The target is ribose-5-phosphate isomerase B from Gemmatimonadota.

Target sequence: MAHPGERIPIASDHAGFELKERLRTVLSEMGYSVDDIGTHSTASTDYPDYAHPLSQQVSDGAVQRGVLLCGTGLGMSYVANRYPGVRAAVSWSPEIAALARKHNDANVLVLPARFVSDEDAIAILRTWLETPFEGGRHQGRVAKIEQTNEHGDDTPGSGA

Starting minibinder sequence: SERERRREERKNIIRSSITIAEWLIKLASGERRNPRRAIERIESLIATFALDPETKAYFKSRIREAGSDMRRAVEILRRLLERLEEELRELQ

Folding the sequences together gives this model.
Amino acid sequence: MAHPGERIPIASDHAGFELKERLRTVLSEMGYSVDDIGTHSTASTDYPDYAHPLSQQVSDGAVQRGVLLCGTGLGMSYVANRYPGVRAAVSWSPEIAALARKHNDANVLVLPARFVSDEDAIAILRTWLETPFEGGRHQGRVAKIEQTNEHGDDTPGSGA
Amino acid sequence: SERERRREERKNIIRSSITIAEWLIKLASGERRNPRRAIERIESLIATFALDPETKAYFKSRIREAGSDMRRAVEILRRLLERLEEELRELQ
């Protein structure tokens, strides 16, 4: 079941701009409160400038989930996954999106705008939003992701 | 209406500038290693904000003058955030 009224930040670079505009409408129609971080045109941009603010919000727990788009999704995922507690999943099919939710508690959906149709992206988004994390044995596995040698504080609630 | 649609779009773009400014404050507040690189990045992002060119130039200049003084950079960014919030209020 979707979480109507949940705040969902969404961001893209120029390659993902047009798909982002379509998905903003879909999210609003589903009842989500959309926070569009940009970009706001097809003018060339640097994807980290949009990935960082969104990823920080998810990492801090200010929002529960977010959506990132770029051409391949790879760059967005590189930036997002540097943030404690962020689990960004590049998804090119509803099946991958469902498993990312069920097994990996993915809290950032990354869409490869140049490699999915509008219809596929919408299906991926709906599946990702509506699929709950299964917990159980997966929770222990997901918790190990934060066991790194990096210098940083533990983010409260990063295992949620 | 077309006018209402343009107003809502303008508010959305200002909100995105606010979100990015809030992130820049966090960036500047935590910077210990390379303050000069942080200043350059802050300047670059201010250029993308939904403000008139003179206001952007003013804040970019103030950030540049902060040099490696991240505490001063944070103060400048907070004033920039206040200016963006004022822009949003004027549209509501």
């Amino acid at each position: 079941m979707a979480h109507p009224g949940e705040r969902i930040p969404i961001a893209s670079d120029h390659a993902g701009f047009e798909l982002k505009e379509r998905l903003r409408t879909v999210l609003s129609e589903m009842g989500y409160s959309v926070d569009d971080i940009g970009t706001h045109s097809t003018a060339s941009t640097d994807y980290p400038d949009y990935a960082h603010p969104l990823s920080q919000q998810v990492s801090d727990g200010a929002v529960q989930r977010g959506v990132l788009l770029c051409g391949t999704g790879l760059g967005m995922s590189y930036v997002a996954n540097r943030y404690p507690g962020v689990r960004a999943a590049v998804s090119w099919s509803p099946e991958i999106a469902a498993l990312a939710r069920k097994h990996n508690d993915a809290n950032v959906l990354v869409l490869p705008a140049r490699f999915v149709s509008d219809e596929d992206a919408i299906a991926i988004l709906r599946t990702w939003l509506e699929t709950p994390f299964e917990g159980g044995r997966h929770q222990g596995r997901v918790a190990k992701i934060e066991q790194t040698n990096e210098h940083g504080d533990d983010t409260p609630g990063s295992g949620a | 209406s077309e006018r209402e649609r343009r107003r809502e779009e303008r508010k959305n773009i200002i909100r995105s500038s606010i979100t990015i400014a809030e992130w820049l404050i966090k960036l500047a507040s935590g910077e210990r290693r390379n303050p000069r690189r942080a200043i350059e990045r802050i300047e670059s992002l201010i250029a993308t904000f939904a403000l008139d060119p003179e206001t952007k130039a003013y804040f970019k200049s103030r950030i540049r003058e902060a040099g490696s003084d991240m505490r001063r950079a944070v103060e400048i960014l907070r004033r920039l955030l206040e200016r963006l919030e004022e822009e949003l209020r004027e549209l509501q």

All structures and binding effects described here are model predictions, not experimental findings.

Relative to the reference (the best design so far, initially the starting one), the mutant N12R+R41V is predicted to bind far worse. In the reference, binder Asn12 on helix 1 hydrogen-bonds to target Asp36, while binder Arg41 on helix 2 lies at the edge of contact with target Pro48, Asp49 and His52. The mutant cannot be placed reliably on the target. Arginine may be too long for position 12, and valine removes a positive charge near Asp49, but the two effects cannot be separated.

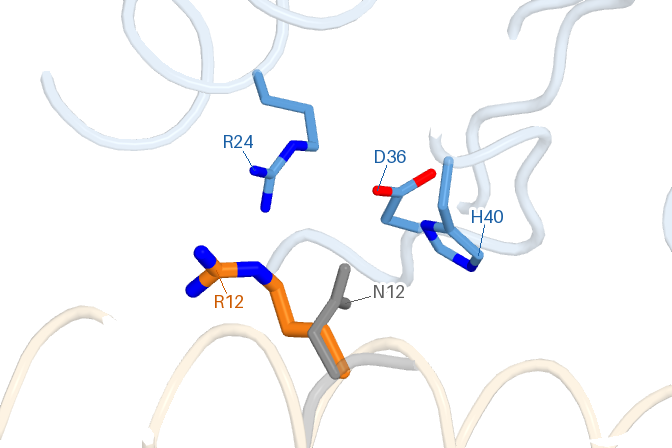
N12R overlaid on the reference pose near target Arg24, Asp36 and His40, with the old side chain gray, the new one orange and target residues blue. Each close-up shows one of several predicted models, with close polar atoms joined by dashes; the text goes by what most predictions agree on, which may be fewer bonds.

For I20Q+L45S, the model indicates severely impaired binding. Binder Ile20 on helix 1 only grazes target Ile37, Tyr50 and Pro53, and binder Leu45 on helix 2 rests against target Asp49. Both replacements exchange a hydrophobic side chain for a polar one, and no dependable pose results. Lost nonpolar surface is a plausible cause, at either position or both.

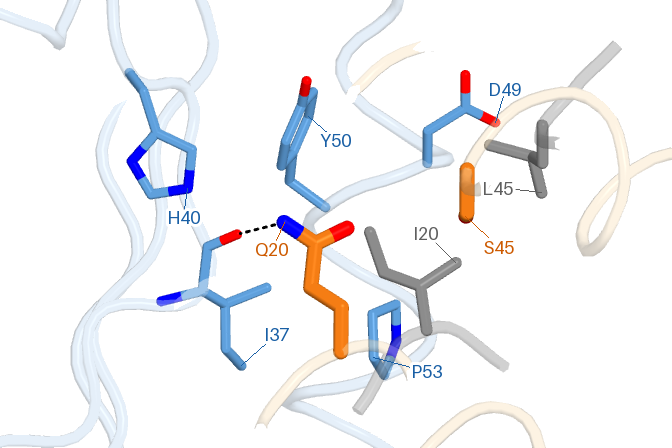
I20Q+L45S with target Ile37, His40, Asp49, Tyr50 and Pro53.

Between I20R and the reference, the predicted advantage goes to the mutant. Where isoleucine hardly reached the target, binder Arg20 packs against target Ile37, Tyr50 and Pro53 and hydrogen-bonds to the Ile37 backbone. Its long aliphatic stem and hydrogen-bonding tip appear to suit a largely nonpolar patch with an accessible backbone group. Elsewhere, binder Glu9 gains a salt bridge with target Arg24, although it also approaches the like-charged target Glu21. I20R is carried forward into the new reference.

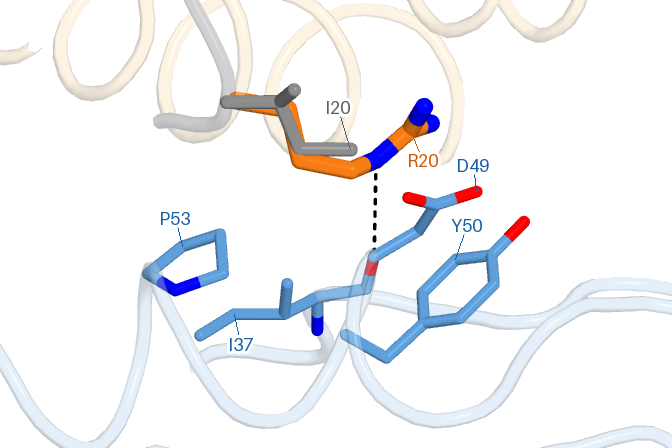
I20R with target Ile37, Asp49, Tyr50 and Pro53.

With R20K+R41E, computed binding deteriorates sharply relative to the reference. The model finds no reliable arrangement to succeed the contacts of binder Arg20 or the salt bridge that binder Arg41 now makes with target Asp49. Lysine keeps the charge at position 20 but is shorter and lacks the guanidinium group, while glutamate at position 41 would face another acid. Either change could account for the loss.

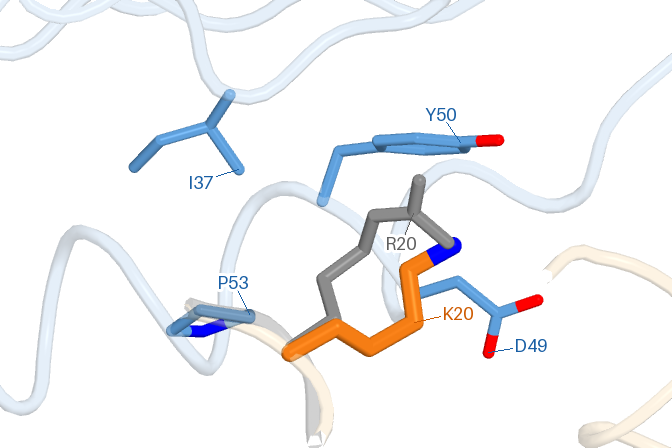
R20K overlaid on the reference pose near target Ile37, Asp49, Tyr50 and Pro53.

Compared with the reference, I63L is expected to bind worse. Binder position 63 lies on helix 3, and neither isoleucine nor leucine there makes lasting contact with the target. The contacts do not explain the result, although altered packing within the binder is possible.

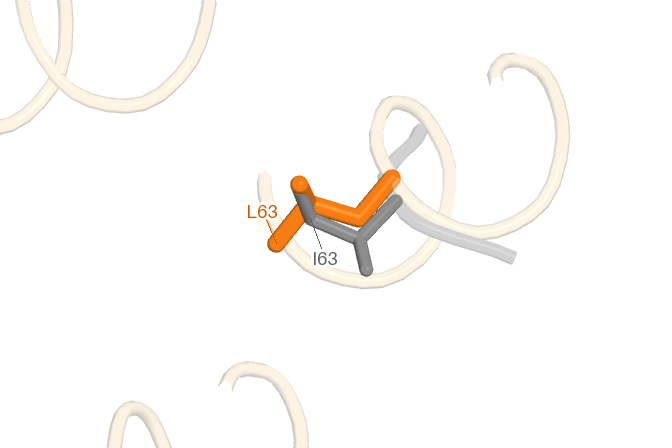
I63L, with no target residue close enough to be drawn.

The model output for S16D is greatly impaired binding. Binder Ser16 on helix 1 sits against target Ile37 and His40, hydrogen-bonding to the backbone of the former and also to the latter. With aspartate, the complex has no credible pose. A larger, charged group probably fits poorly so close to this target loop, especially with acidic target Asp36 nearby.

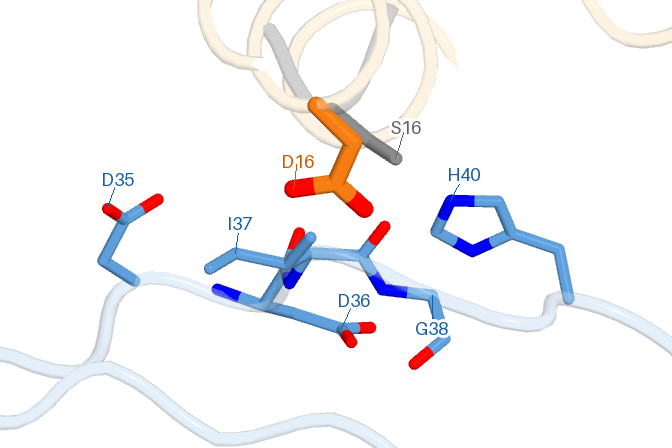
S16D overlaid on the reference pose near target Asp35, Asp36, Ile37, Gly38 and His40.

When I13F+D52E is set against the reference, the mutant has the predicted advantage. Binder Phe13 on helix 1 packs against target His40, as isoleucine did, while binder position 52, in a loop, stays clear of the target with either acid. Binder Ser16 loses its hydrogen bond to the target Ile37 backbone. An aromatic ring may complement the histidine better, but neither replacement is tested alone, so the gain belongs to the pair. Both are carried forward.

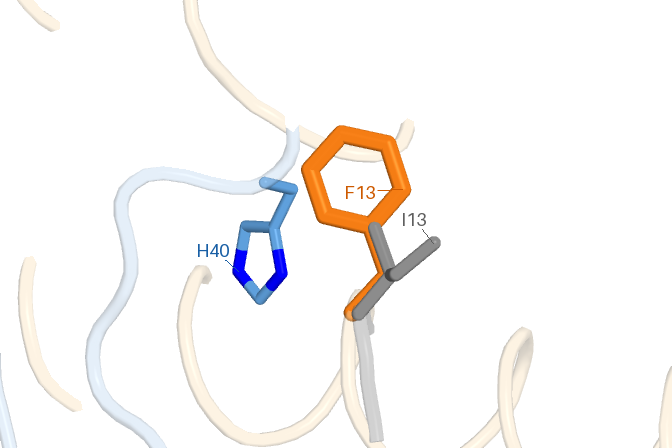
I13F with target His40.

For S16G, modelled binding improves relative to the reference. Binder Ser16 packs against target Ile37 and His40 and hydrogen-bonds to His40, whereas glycine only skims these residues and target Asp36. The gain therefore comes despite lost contacts, and despite the usual cost of glycine in a helix. Removing the side chain may let helix 1 settle more comfortably against the target loop, which would also fit the aspartate result. S16G joins the reference.

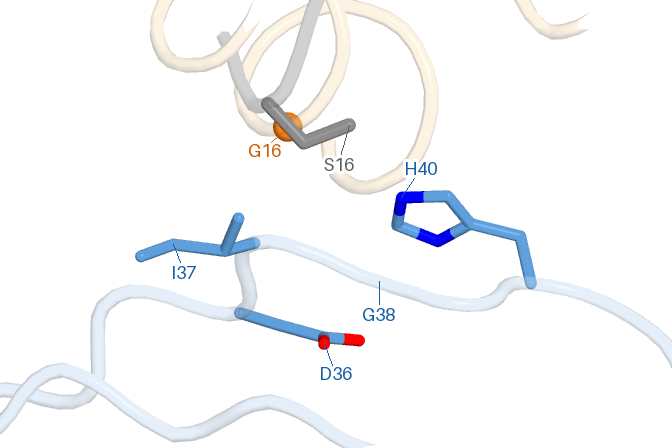
S16G with target Asp36, Ile37, Gly38 and His40.

Relative to the reference, K26R is predicted to bind about the same. Binder Lys26 on helix 1 lies against target Gln56 and forms a salt bridge with target Asp60. Arginine keeps both interactions and adds a hydrogen bond to Gln56, without evident benefit. Either long, basic side chain seems adequate here, and lysine is retained.

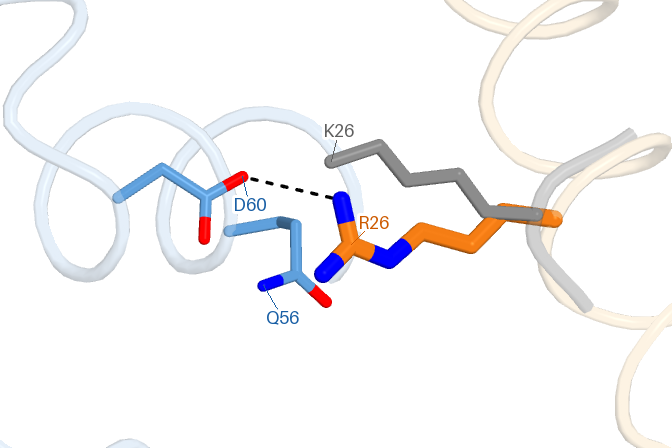
K26R with target Gln56 and Asp60.

For G16R, the model reports heavily impaired binding. Binder Gly16 lies just within reach of target Asp36, Ile37 and His40, and arginine in its place leaves the pose undetermined. Acidic and basic replacements both fare badly at this position, while glycine outperforms serine. Lack of room is thus a likelier explanation than the sign of the charge.

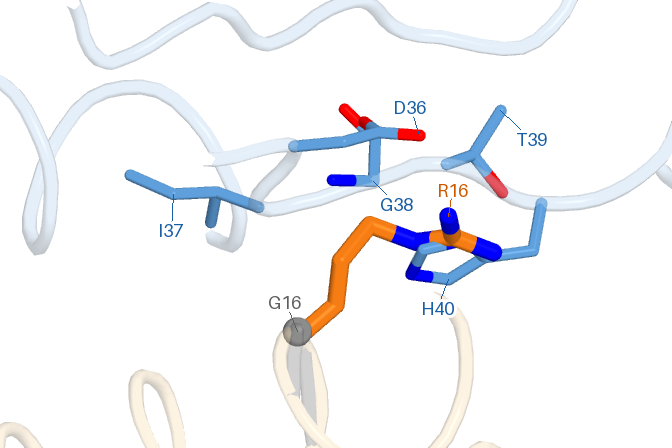
G16R overlaid on the reference pose near target Asp36, Ile37, Gly38, Thr39 and His40.

The comparison of K26R+L45V with the reference is roughly a tie in predicted binding. Binder Arg26 preserves the packing with target Gln56 and the salt bridge with target Asp60, and binder Val45 rests on target Asp49 as leucine does. A smaller hydrophobic residue appears sufficient at position 45, at least alongside K26R. Neither replacement is kept.

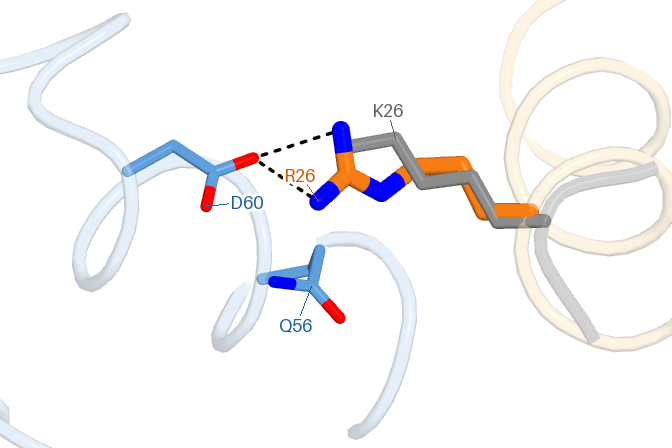
K26R in the K26R+L45V mutant, with target Gln56 and Asp60.

With R37A, computed binding remains essentially unchanged from the reference. Binder position 37 on helix 2 has no persistent contact with the target as either arginine or alanine. This positive charge, unlike those paired with target acids, appears dispensable, but its removal brings no gain and is not adopted.

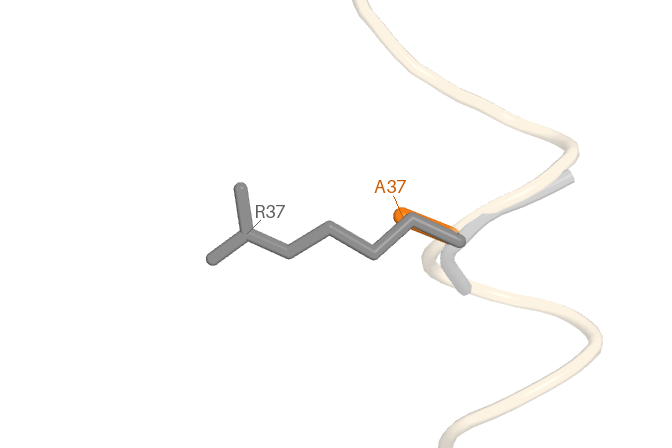
R37A, with no target residue close enough to be drawn.

Against the reference, K26R+L27K is expected to bind worse. Binder Arg26 again maintains the contacts with target Gln56 and Asp60, and binder position 27 on helix 1 does not steadily engage the target before or after. Because K26R alone is neutral, the decline points to L27K or to the combination. The contacts offer no explanation, though a charge replacing leucine could disturb the binder's own packing.

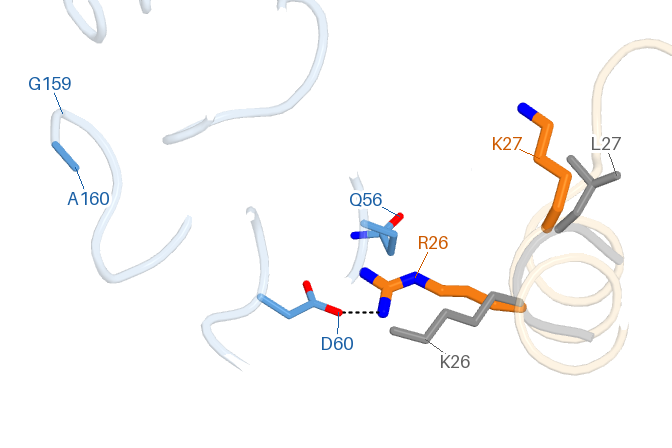
K26R+L27K with target Gln56, Asp60, Gly159 and Ala160.

The model output for I18R+K26R is practically unaltered binding. Binder position 18 on helix 1 makes no sustained target contact as isoleucine or arginine, and binder Arg26 reproduces the interactions of lysine with target Gln56 and Asp60. An added charge is apparently tolerated at position 18, but the reference stays as it is.

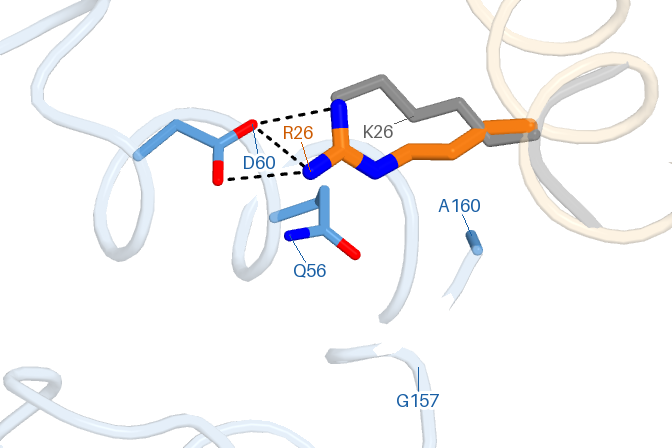
K26R in the I18R+K26R mutant, with target Gln56, Asp60, Gly157 and Ala160.

Between N12D and the reference, the predicted advantage lies with the reference by a wide margin. Binder Asn12 now hydrogen-bonds to both target Arg24 and target Asp36, and also packs against the latter. The aspartate mutant yields no trustworthy pose. Aspartate is nearly the same size as asparagine, but it lacks the amide hydrogen-bond donor and would place a negative charge beside Asp36. A neutral amide probably suits the site because it can serve a basic and an acidic partner at once, consistent also with the poor showing of the earlier mutant carrying Arg12.

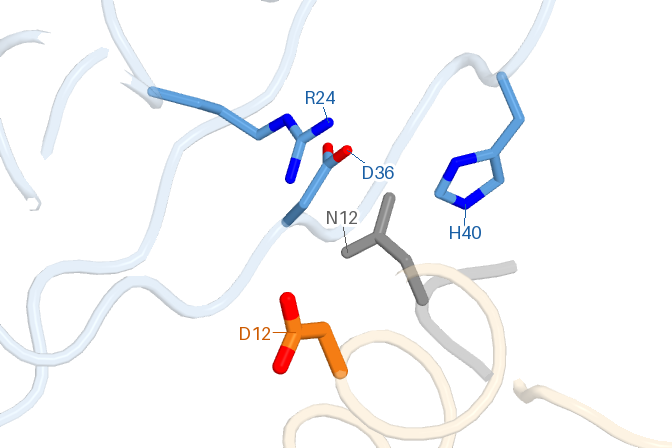
N12D overlaid on the reference pose near target Arg24, Asp36 and His40.

For A38I, modelled binding stays about level with the reference. Binder position 38 on helix 2 forms no stable target contact with either side chain. The extra hydrophobic bulk seems to be accommodated without contributing to the interface, and alanine is retained.

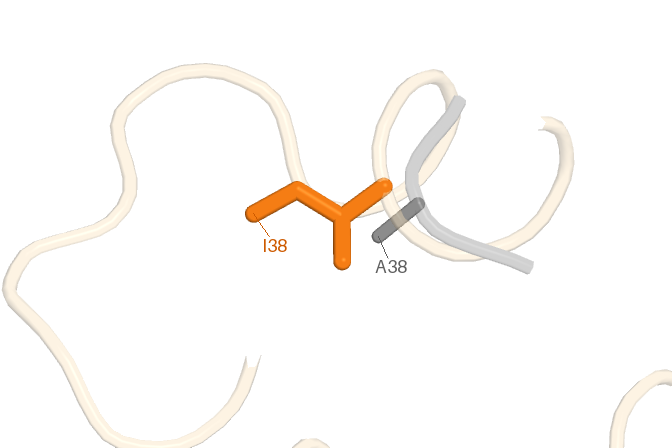
A38I, with no target residue close enough to be drawn.

The best design overall carries I13F+S16G+I20R+D52E. It is predicted to bind far better than the starting design, and its interface is modelled with confidence.

Final minibinder sequence: SERERRREERKNFIRGSITRAEWLIKLASGERRNPRRAIERIESLIATFALEPETKAYFKSRIREAGSDMRRAVEILRRLLERLEEELRELQ

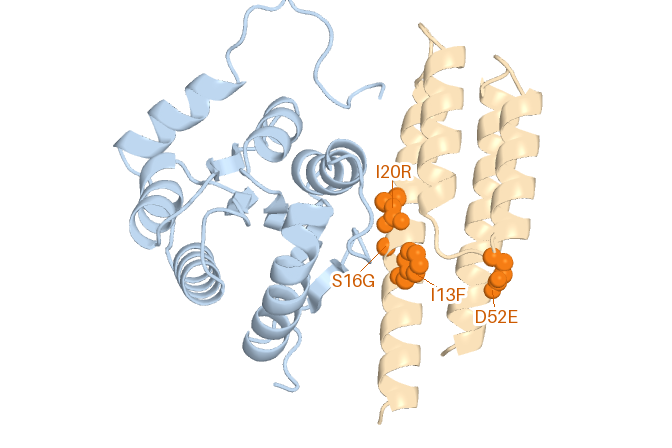
The whole final complex, with the target pale blue, the binder pale orange and the side chains that differ from the start as orange spheres.

The predictions favor a binder that lays helix 1 across the target loop bearing Ile37 and His40 and onto the adjacent target helix. Binder position 12 is best served by a neutral amide between target Arg24 and Asp36. Position 13 presents a hydrophobic side chain to target His40, with phenylalanine favored as tested together with D52E. Position 16 does best as glycine, and position 20 as arginine, reaching the target Ile37 backbone and packing on Ile37 and Tyr50.

Binder Thr19, against target Ile37, and binder Trp23, against target His52, Pro53 and Gln56, also carry the interface, although alternatives to them are untested. Position 26 accepts lysine or arginine opposite target Asp60. On helix 2, binder Arg41 pairs with target Asp49, and leucine or valine at position 45 packs against the same residue.

The predictions disfavor larger or charged side chains at binder position 16 and an acid at position 12. Arginine at 12, glutamine or lysine at 20, valine or glutamate at 41 and serine at 45 also warrant caution, although each appears only in a double mutant. Away from the interface, positions 18, 37 and 38 tolerate the replacements tried, whereas Ile63 and probably Leu27 are better left in place.